Student: The target is an acyltransferase from Sphingomonadales: MDRSIANRPSKSMRQIYQYLVRRYFWGSTVAWSAWIAATALIDRTFPSGIEISDRVWIGPFALVLTHDMSRGMYLATRIGARSVIGARAVIMPGVTIGEDCVVDPGAVVSRDVPSGQRVAGNPARPWREFA

The starting antibody Fv is: VH: EVQLVESGGGLVQPGGSLRLSCAASGFDTNVLYMDWVRQAPGKGLEWVADVNVIPGNPIYNQRFKGRFTLSVDRSKNTLYLQMNSLRAEDTAVYYCARETLGIRGLSYWGQGTLVTVSS VL: DIQMTQSPSSLSASVGDRVTITCKASQDIDSYLAWYQQKPGKAPKLLIYSASTLHTGVPSRFSGSGSGTDFTLTISSLQPEDFATYYCQQDDGISSTFGQGTKVEIK

Predicted complex (target, then binder):
Amino acid sequence: MDRSIANRPSKSMRQIYQYLVRRYFWGSTVAWSAWIAATALIDRTFPSGIEISDRVWIGPFALVLTHDMSRGMYLATRIGARSVIGARAVIMPGVTIGEDCVVDPGAVVSRDVPSGQRVAGNPARPWREFA
Amino acid sequence: EVQLVESGGGLVQPGGSLRLSCAASGFDTNVLYMDWVRQAPGKGLEWVADVNVIPGNPIYNQRFKGRFTLSVDRSKNTLYLQMNSLRAEDTAVYYCARETLGIRGLSYWGQGTLVTVSS
Amino acid sequence: DIQMTQSPSSLSASVGDRVTITCKASQDIDSYLAWYQQKPGKAPKLLIYSASTLHTGVPSRFSGSGSGTDFTLTISSLQPEDFATYYCQQDDGISSTFGQGTKVEIK
């Protein structure tokens, strides 16, 4: 018996269905290699503005938004390869998250995050600033 | 200073199993990726697998799919490589390596552990 | 699968020579390429990442260039400690591949 099995989060049937609908029906640019929790909200008001790149991980109840209702604008929102979006994080409309980023759980990201950065808080700021 | 120390190598018969360990001093859950890379005697480097240490989601070189399993024990700051159904061609030095946040490259390497698969 | 082909497989050079090593990808990998140096019996050492960014502590005689499919590592003035094997590595986020290596030897 193996007690230290790898943490290999495979996709559930719901996640597979969500991927197919997003990619082929709504026209969002979502990589198959991305893992998006079934409970995450990927905004459908401007689905062609969604870009979720290879091996992105999006945690439970995260929000990835493309519609700024206060300004009536639809803004493209992009998440670069290998980035981690923590549980319950909010990615505001029009934000570009670079590659190899970490958005901590619960963070509210209102500005672009350069590649290789970790951000936390509301509003999200570079994680080193909280130390 | 970050140090990576591999262990668990040795001699094993074909068809056998072996679990390699990589202990990280100062294992930081903010480290983005850890990798296993192997090198057969007199040959080049071959990527085996990596894992994003935050969510723990590994990917594998398809060449090893189904035979090798990578896992992270965060409480012990240790990366494991479980190798099953070993073959003579799996004989190599196995390195543990790490990507530092902000550097898309393997900036830290262990000294390697030798696995020999032989009758 | 992305194949990485290094040229040359080996070369002989003298101290002070300018050395150029190339790495060609079978498809566009943007700038997701790293260069490593390895001496016998030792683990590899990162030299360059993101095609052209010099890693901390690496001498400035090392430089990298290229994007897309064609990449170059240059050593502007070879030193005695630079005789080693050099590897390129691509990392496209879903897989990783090393080149076969280039051995730099004393002439």

Tutor: All structures and binding outcomes here are computed predictions, not measurements.

Student: With each chain numbered sequentially and target residues unprefixed, what does the heavy-chain mutation H:R104P do?

Tutor: It is predicted to impair binding severely. This CDR-H3 arginine forms salt bridges with E99 and D100 and lies against R82 despite their shared charge. Proline cannot make those bridges and restricts the backbone, which may be why the mutant has no reliable placement.

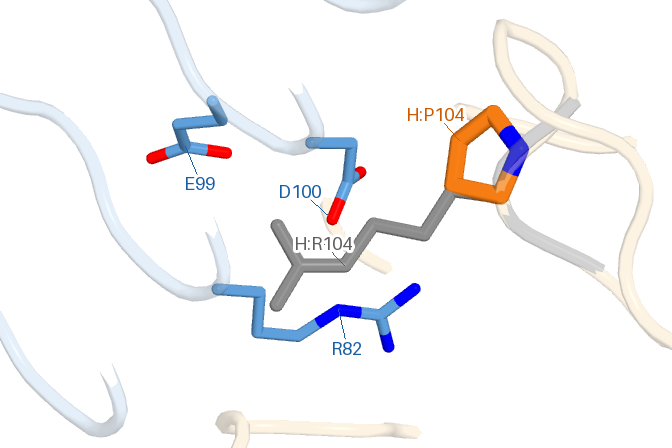
H:R104P overlaid on the baseline pose near R82, E99 and D100, with the old side chain gray, the new orange and target residues blue. Each close-up shows one of several predicted models, with close polar atoms joined by dashes; the text goes by what most predictions agree on, which may be fewer bonds.

Student: What about H:N57W, in CDR-H2?

Tutor: This mutant is expected to be a stronger binder and becomes the baseline. Asparagine offers only a backbone hydrogen bond with R55. Tryptophan keeps it and spreads against P9, A34, W35, R55, V56 and the target's W57, while H:I54 gains contact with V84. The broad ring probably covers surface that asparagine leaves exposed.

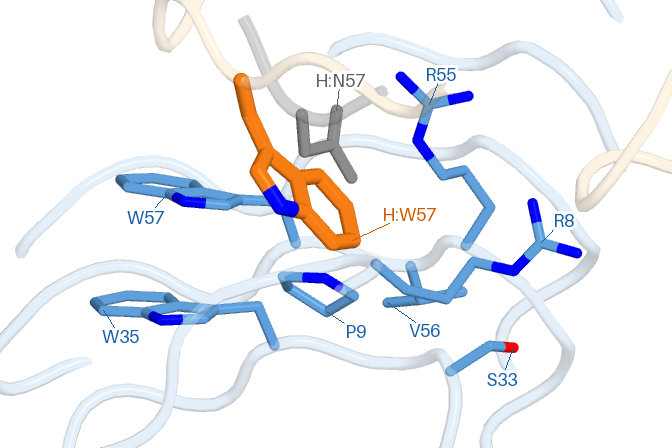
H:N57W among R8, P9, W35, R55, V56 and W57.

Student: And H:Y33D, in CDR-H1?

Tutor: A much weaker binder is expected. Tyrosine rests against R55 and R82, and with aspartate the pose becomes uncertain. An acid might seem suited to arginines, but H:D50 and H:E99 already pair with these two, so the ring's flat surface is probably more useful.

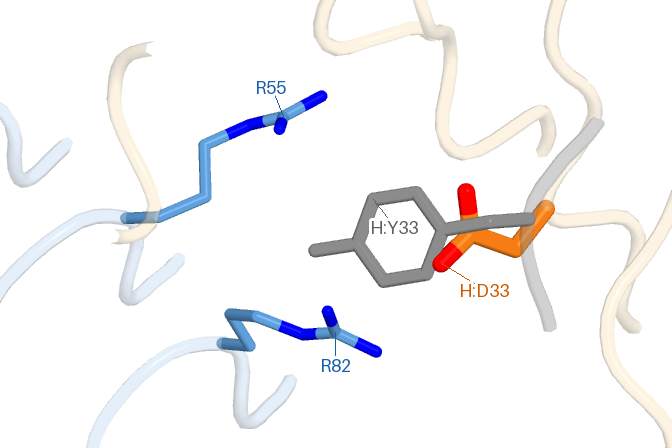
H:Y33D overlaid on the baseline pose beside R55 and R82.

Student: How does the light-chain mutation L:I94L fare?

Tutor: Predicted binding is essentially unchanged, so isoleucine stays. Both isomers touch D54 from CDR-L3, suggesting that the position of the branch matters little.

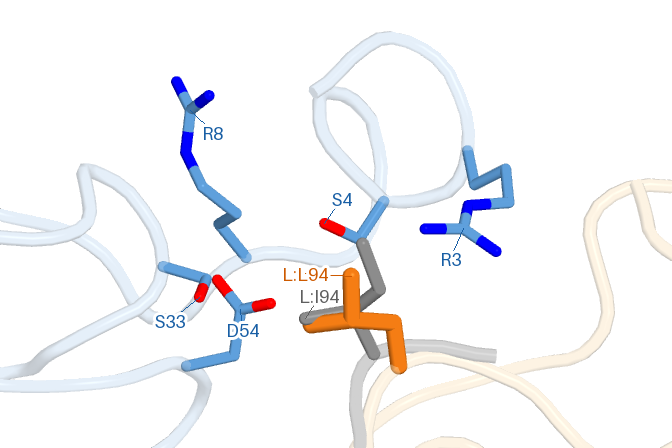
L:I94L with R3, S4, R8, S33 and D54.

Student: What happens with L:Y32K, in CDR-L1?

Tutor: It is predicted to improve binding and joins H:N57W in the baseline. Tyrosine leans on E99 and hydrogen-bonds to it, whereas lysine forms a salt bridge. A full positive charge seems the better partner for this carboxylate.

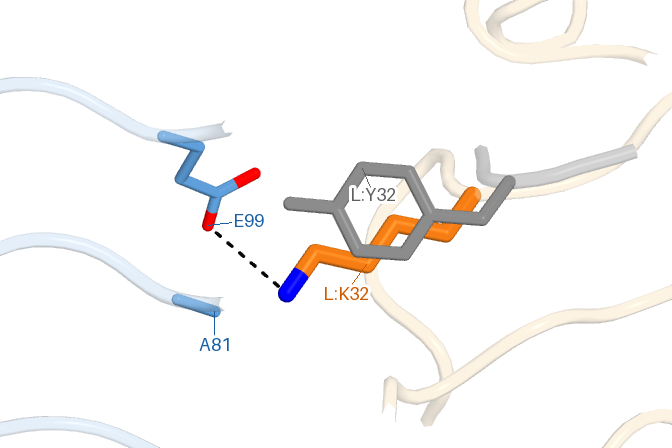
L:Y32K beside A81 and E99.

Student: And L:I94M?

Tutor: That mutant is expected to be a weaker binder. The longer, more flexible methionine meets S33 and R55 instead of D54, apparently a poor exchange for the contact that isoleucine and leucine share.

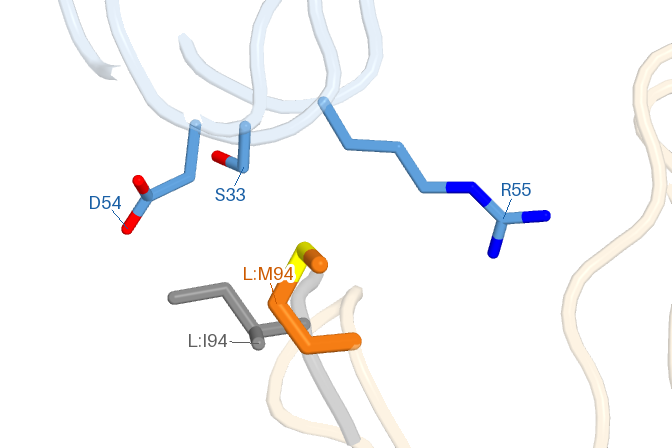
L:I94M near S33, D54 and R55.

Student: What does H:P55L do in CDR-H2?

Tutor: The mutation is predicted to impair binding. Leucine still touches the target's W57 and reaches V84, but the backbone hydrogen bond with R8 disappears. Elsewhere the heavy chain gains contacts with S4, A6 and N7, while H:I54 leaves V84 and L:G93 loses its backbone hydrogen bond with R55. Proline may hold the loop in a more useful shape.

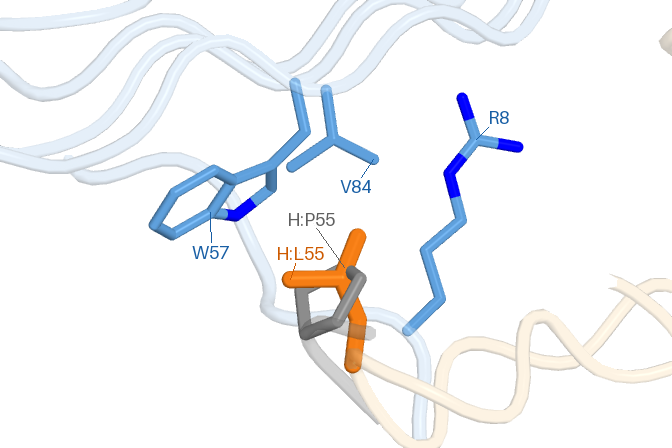
H:P55L with R8, W57 and V84.

Student: How about H:L101V, in CDR-H3?

Tutor: It is expected to be a far weaker binder. Leucine spans G116 and R118, but valine reaches only G116, and H:I54 also loses V84. Being hydrophobic is apparently not enough here without leucine's length.

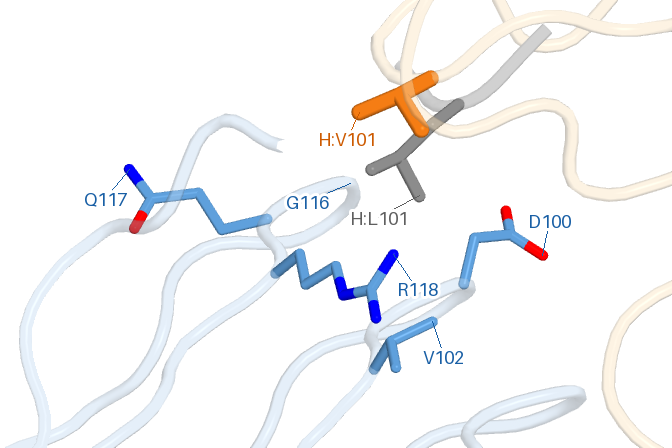
H:L101V near D100, V102, G116, Q117 and R118.

Student: What comes of H:W57T?

Tutor: Binding is predicted to be greatly impaired. Threonine retains the backbone hydrogen bond with R55 but gives up the baseline's packing against R8, W35, R55, V56 and W57. The antibody shifts, bringing H:T29 onto W127 and separating H:I54 from V84 and L:G93 from R55. Since asparagine also makes the backbone bond, tryptophan's advantage probably lies in its ring.

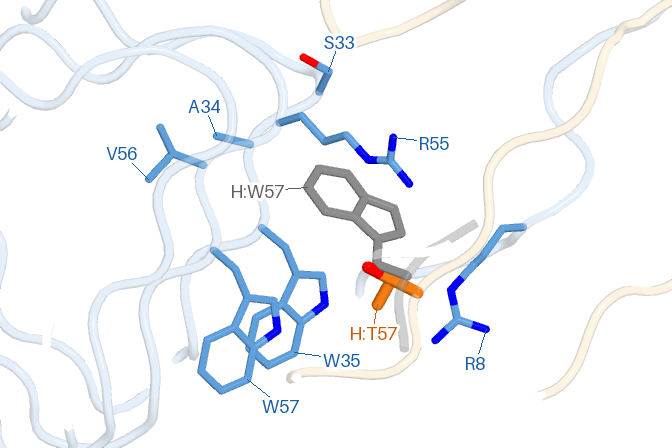
H:W57T among R8, W35, R55, V56 and W57.

Student: And L:K32F?

Tutor: Here a much weaker binder is expected. Phenylalanine touches E99 but offers neither lysine's salt bridge nor tyrosine's hydrogen bond. The pose moves, and H:I54 and L:G93 again lose V84 and R55. Together, the three residues suggest that E99 favors a polar partner, ideally a positive one.

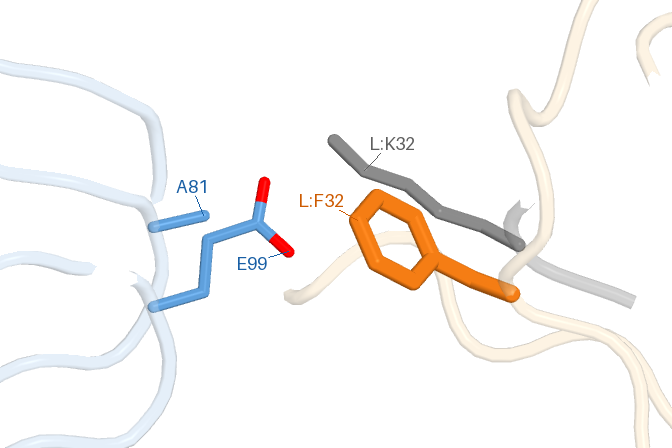
L:K32F beside A81 and E99.

Student: What is the effect of H:R104Y?

Tutor: It is predicted to impair binding sharply. Tyrosine cannot replace the salt bridges with E99 and D100, and no dependable pose emerges. It lacks proline's backbone restriction, so lost charge is a likely explanation common to both mutants.

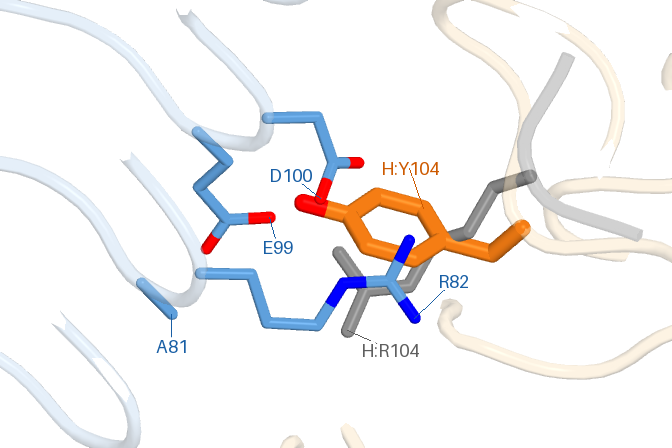
H:R104Y overlaid on the baseline pose near A81, R82, E99 and D100.

Student: How does L:I94P turn out?

Tutor: This mutant is expected to be a far weaker binder. Proline trades D54 for S33, both L:G93 and H:W57 lose their backbone hydrogen bonds with R55, and H:I54 slips off V84. Its rigid ring may distort CDR-L3 enough to disturb the wider interface.

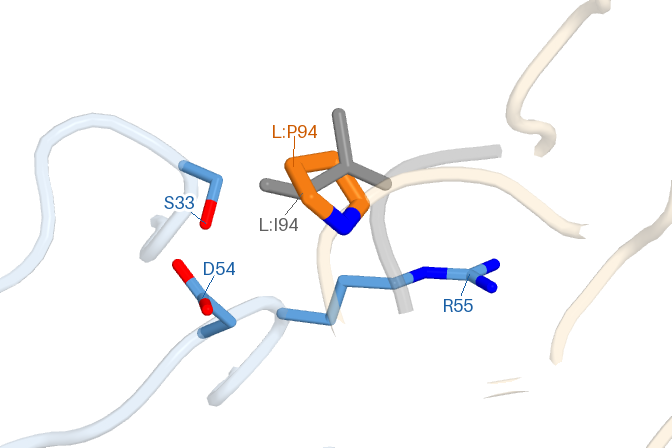
L:I94P near S33, D54 and R55.

Student: What about H:L32I, in CDR-H1?

Tutor: The prediction is impaired binding. Leucine sits against D100, while isoleucine only grazes D100 and V102, perhaps because it branches closer to the backbone. H:I54 loses V84, and moving H:E99 away from the similarly charged D100 evidently does not compensate.

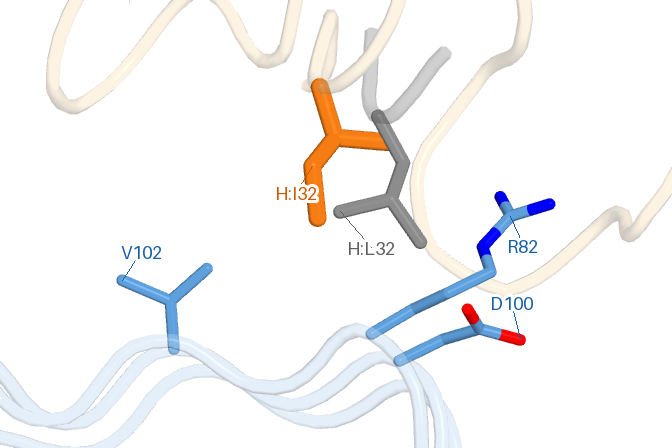
H:L32I with R82, D100 and V102.

Student: And H:L101P?

Tutor: It is predicted to impair binding heavily. With the leucine that reaches G116 and R118 gone, the antibody cannot be placed with confidence. Like valine, proline is probably too short, and it may also bend CDR-H3.

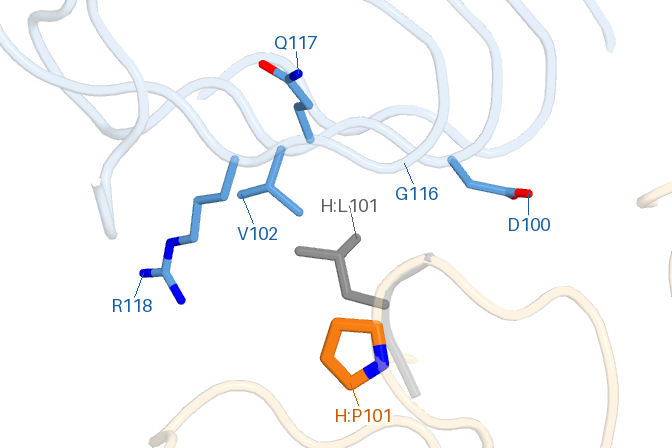
H:L101P overlaid on the baseline pose near G116, Q117 and R118.

Student: What does L:G93L do in CDR-L3?

Tutor: A weaker binder is expected. Leucine meets D54 and R82 but forfeits glycine's backbone hydrogen bond with R55. L:K32 also loses its salt bridge with E99, and L:I94 leaves D54, so the added bulk seems to displace better interactions.

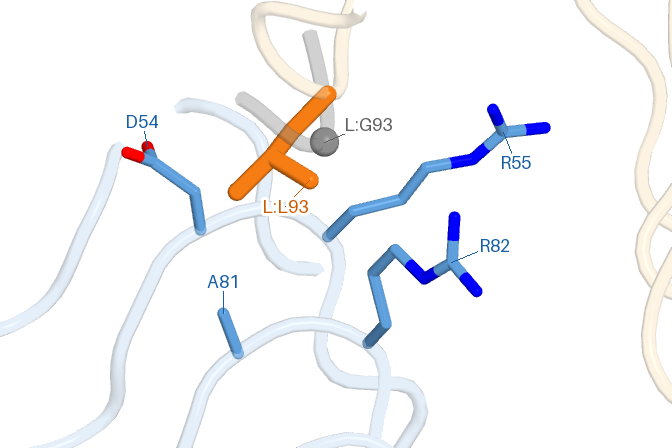
L:G93L among D54, R55, A81 and R82.

Student: Which design is best overall?

Tutor: The one carrying H:N57W and L:Y32K, expected to be a much stronger binder than the start: VH: EVQLVESGGGLVQPGGSLRLSCAASGFDTNVLYMDWVRQAPGKGLEWVADVNVIPGWPIYNQRFKGRFTLSVDRSKNTLYLQMNSLRAEDTAVYYCARETLGIRGLSYWGQGTLVTVSS VL: DIQMTQSPSSLSASVGDRVTITCKASQDIDSKLAWYQQKPGKAPKLLIYSASTLHTGVPSRFSGSGSGTDFTLTISSLQPEDFATYYCQQDDGISSTFGQGTKVEIK

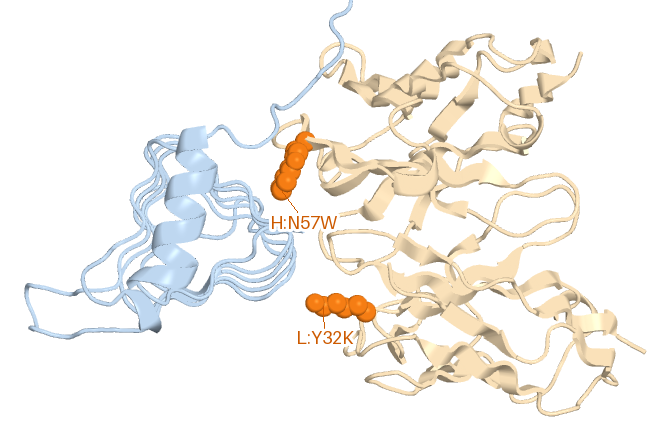
The final complex, with the target pale blue, the binder pale orange, and H:N57W and L:Y32K as orange spheres.

Student: So what does this target want from a binder?

Tutor: The predictions favor matching the charges on its loops. Positive H:R104 pairs with E99 and D100, and L:K32 with E99. Acidic H:D50 pairs with R55, and H:E99 and L:D91 with R82, although no mutant tests these three acids.

They also favor aromatic rings, with H:W57 across the patch around W35 and W57, and H:Y33 against R55 and R82. Leucine suits H:32 and H:101, while either isoleucine or leucine serves at L:94.

They disfavor removing those positive charges or rings, shortening H:L101, and introducing proline at H:101, H:104 or L:94. H:P55 and L:G93 appear best kept, since leucine at either position makes new contacts yet is predicted to impair binding.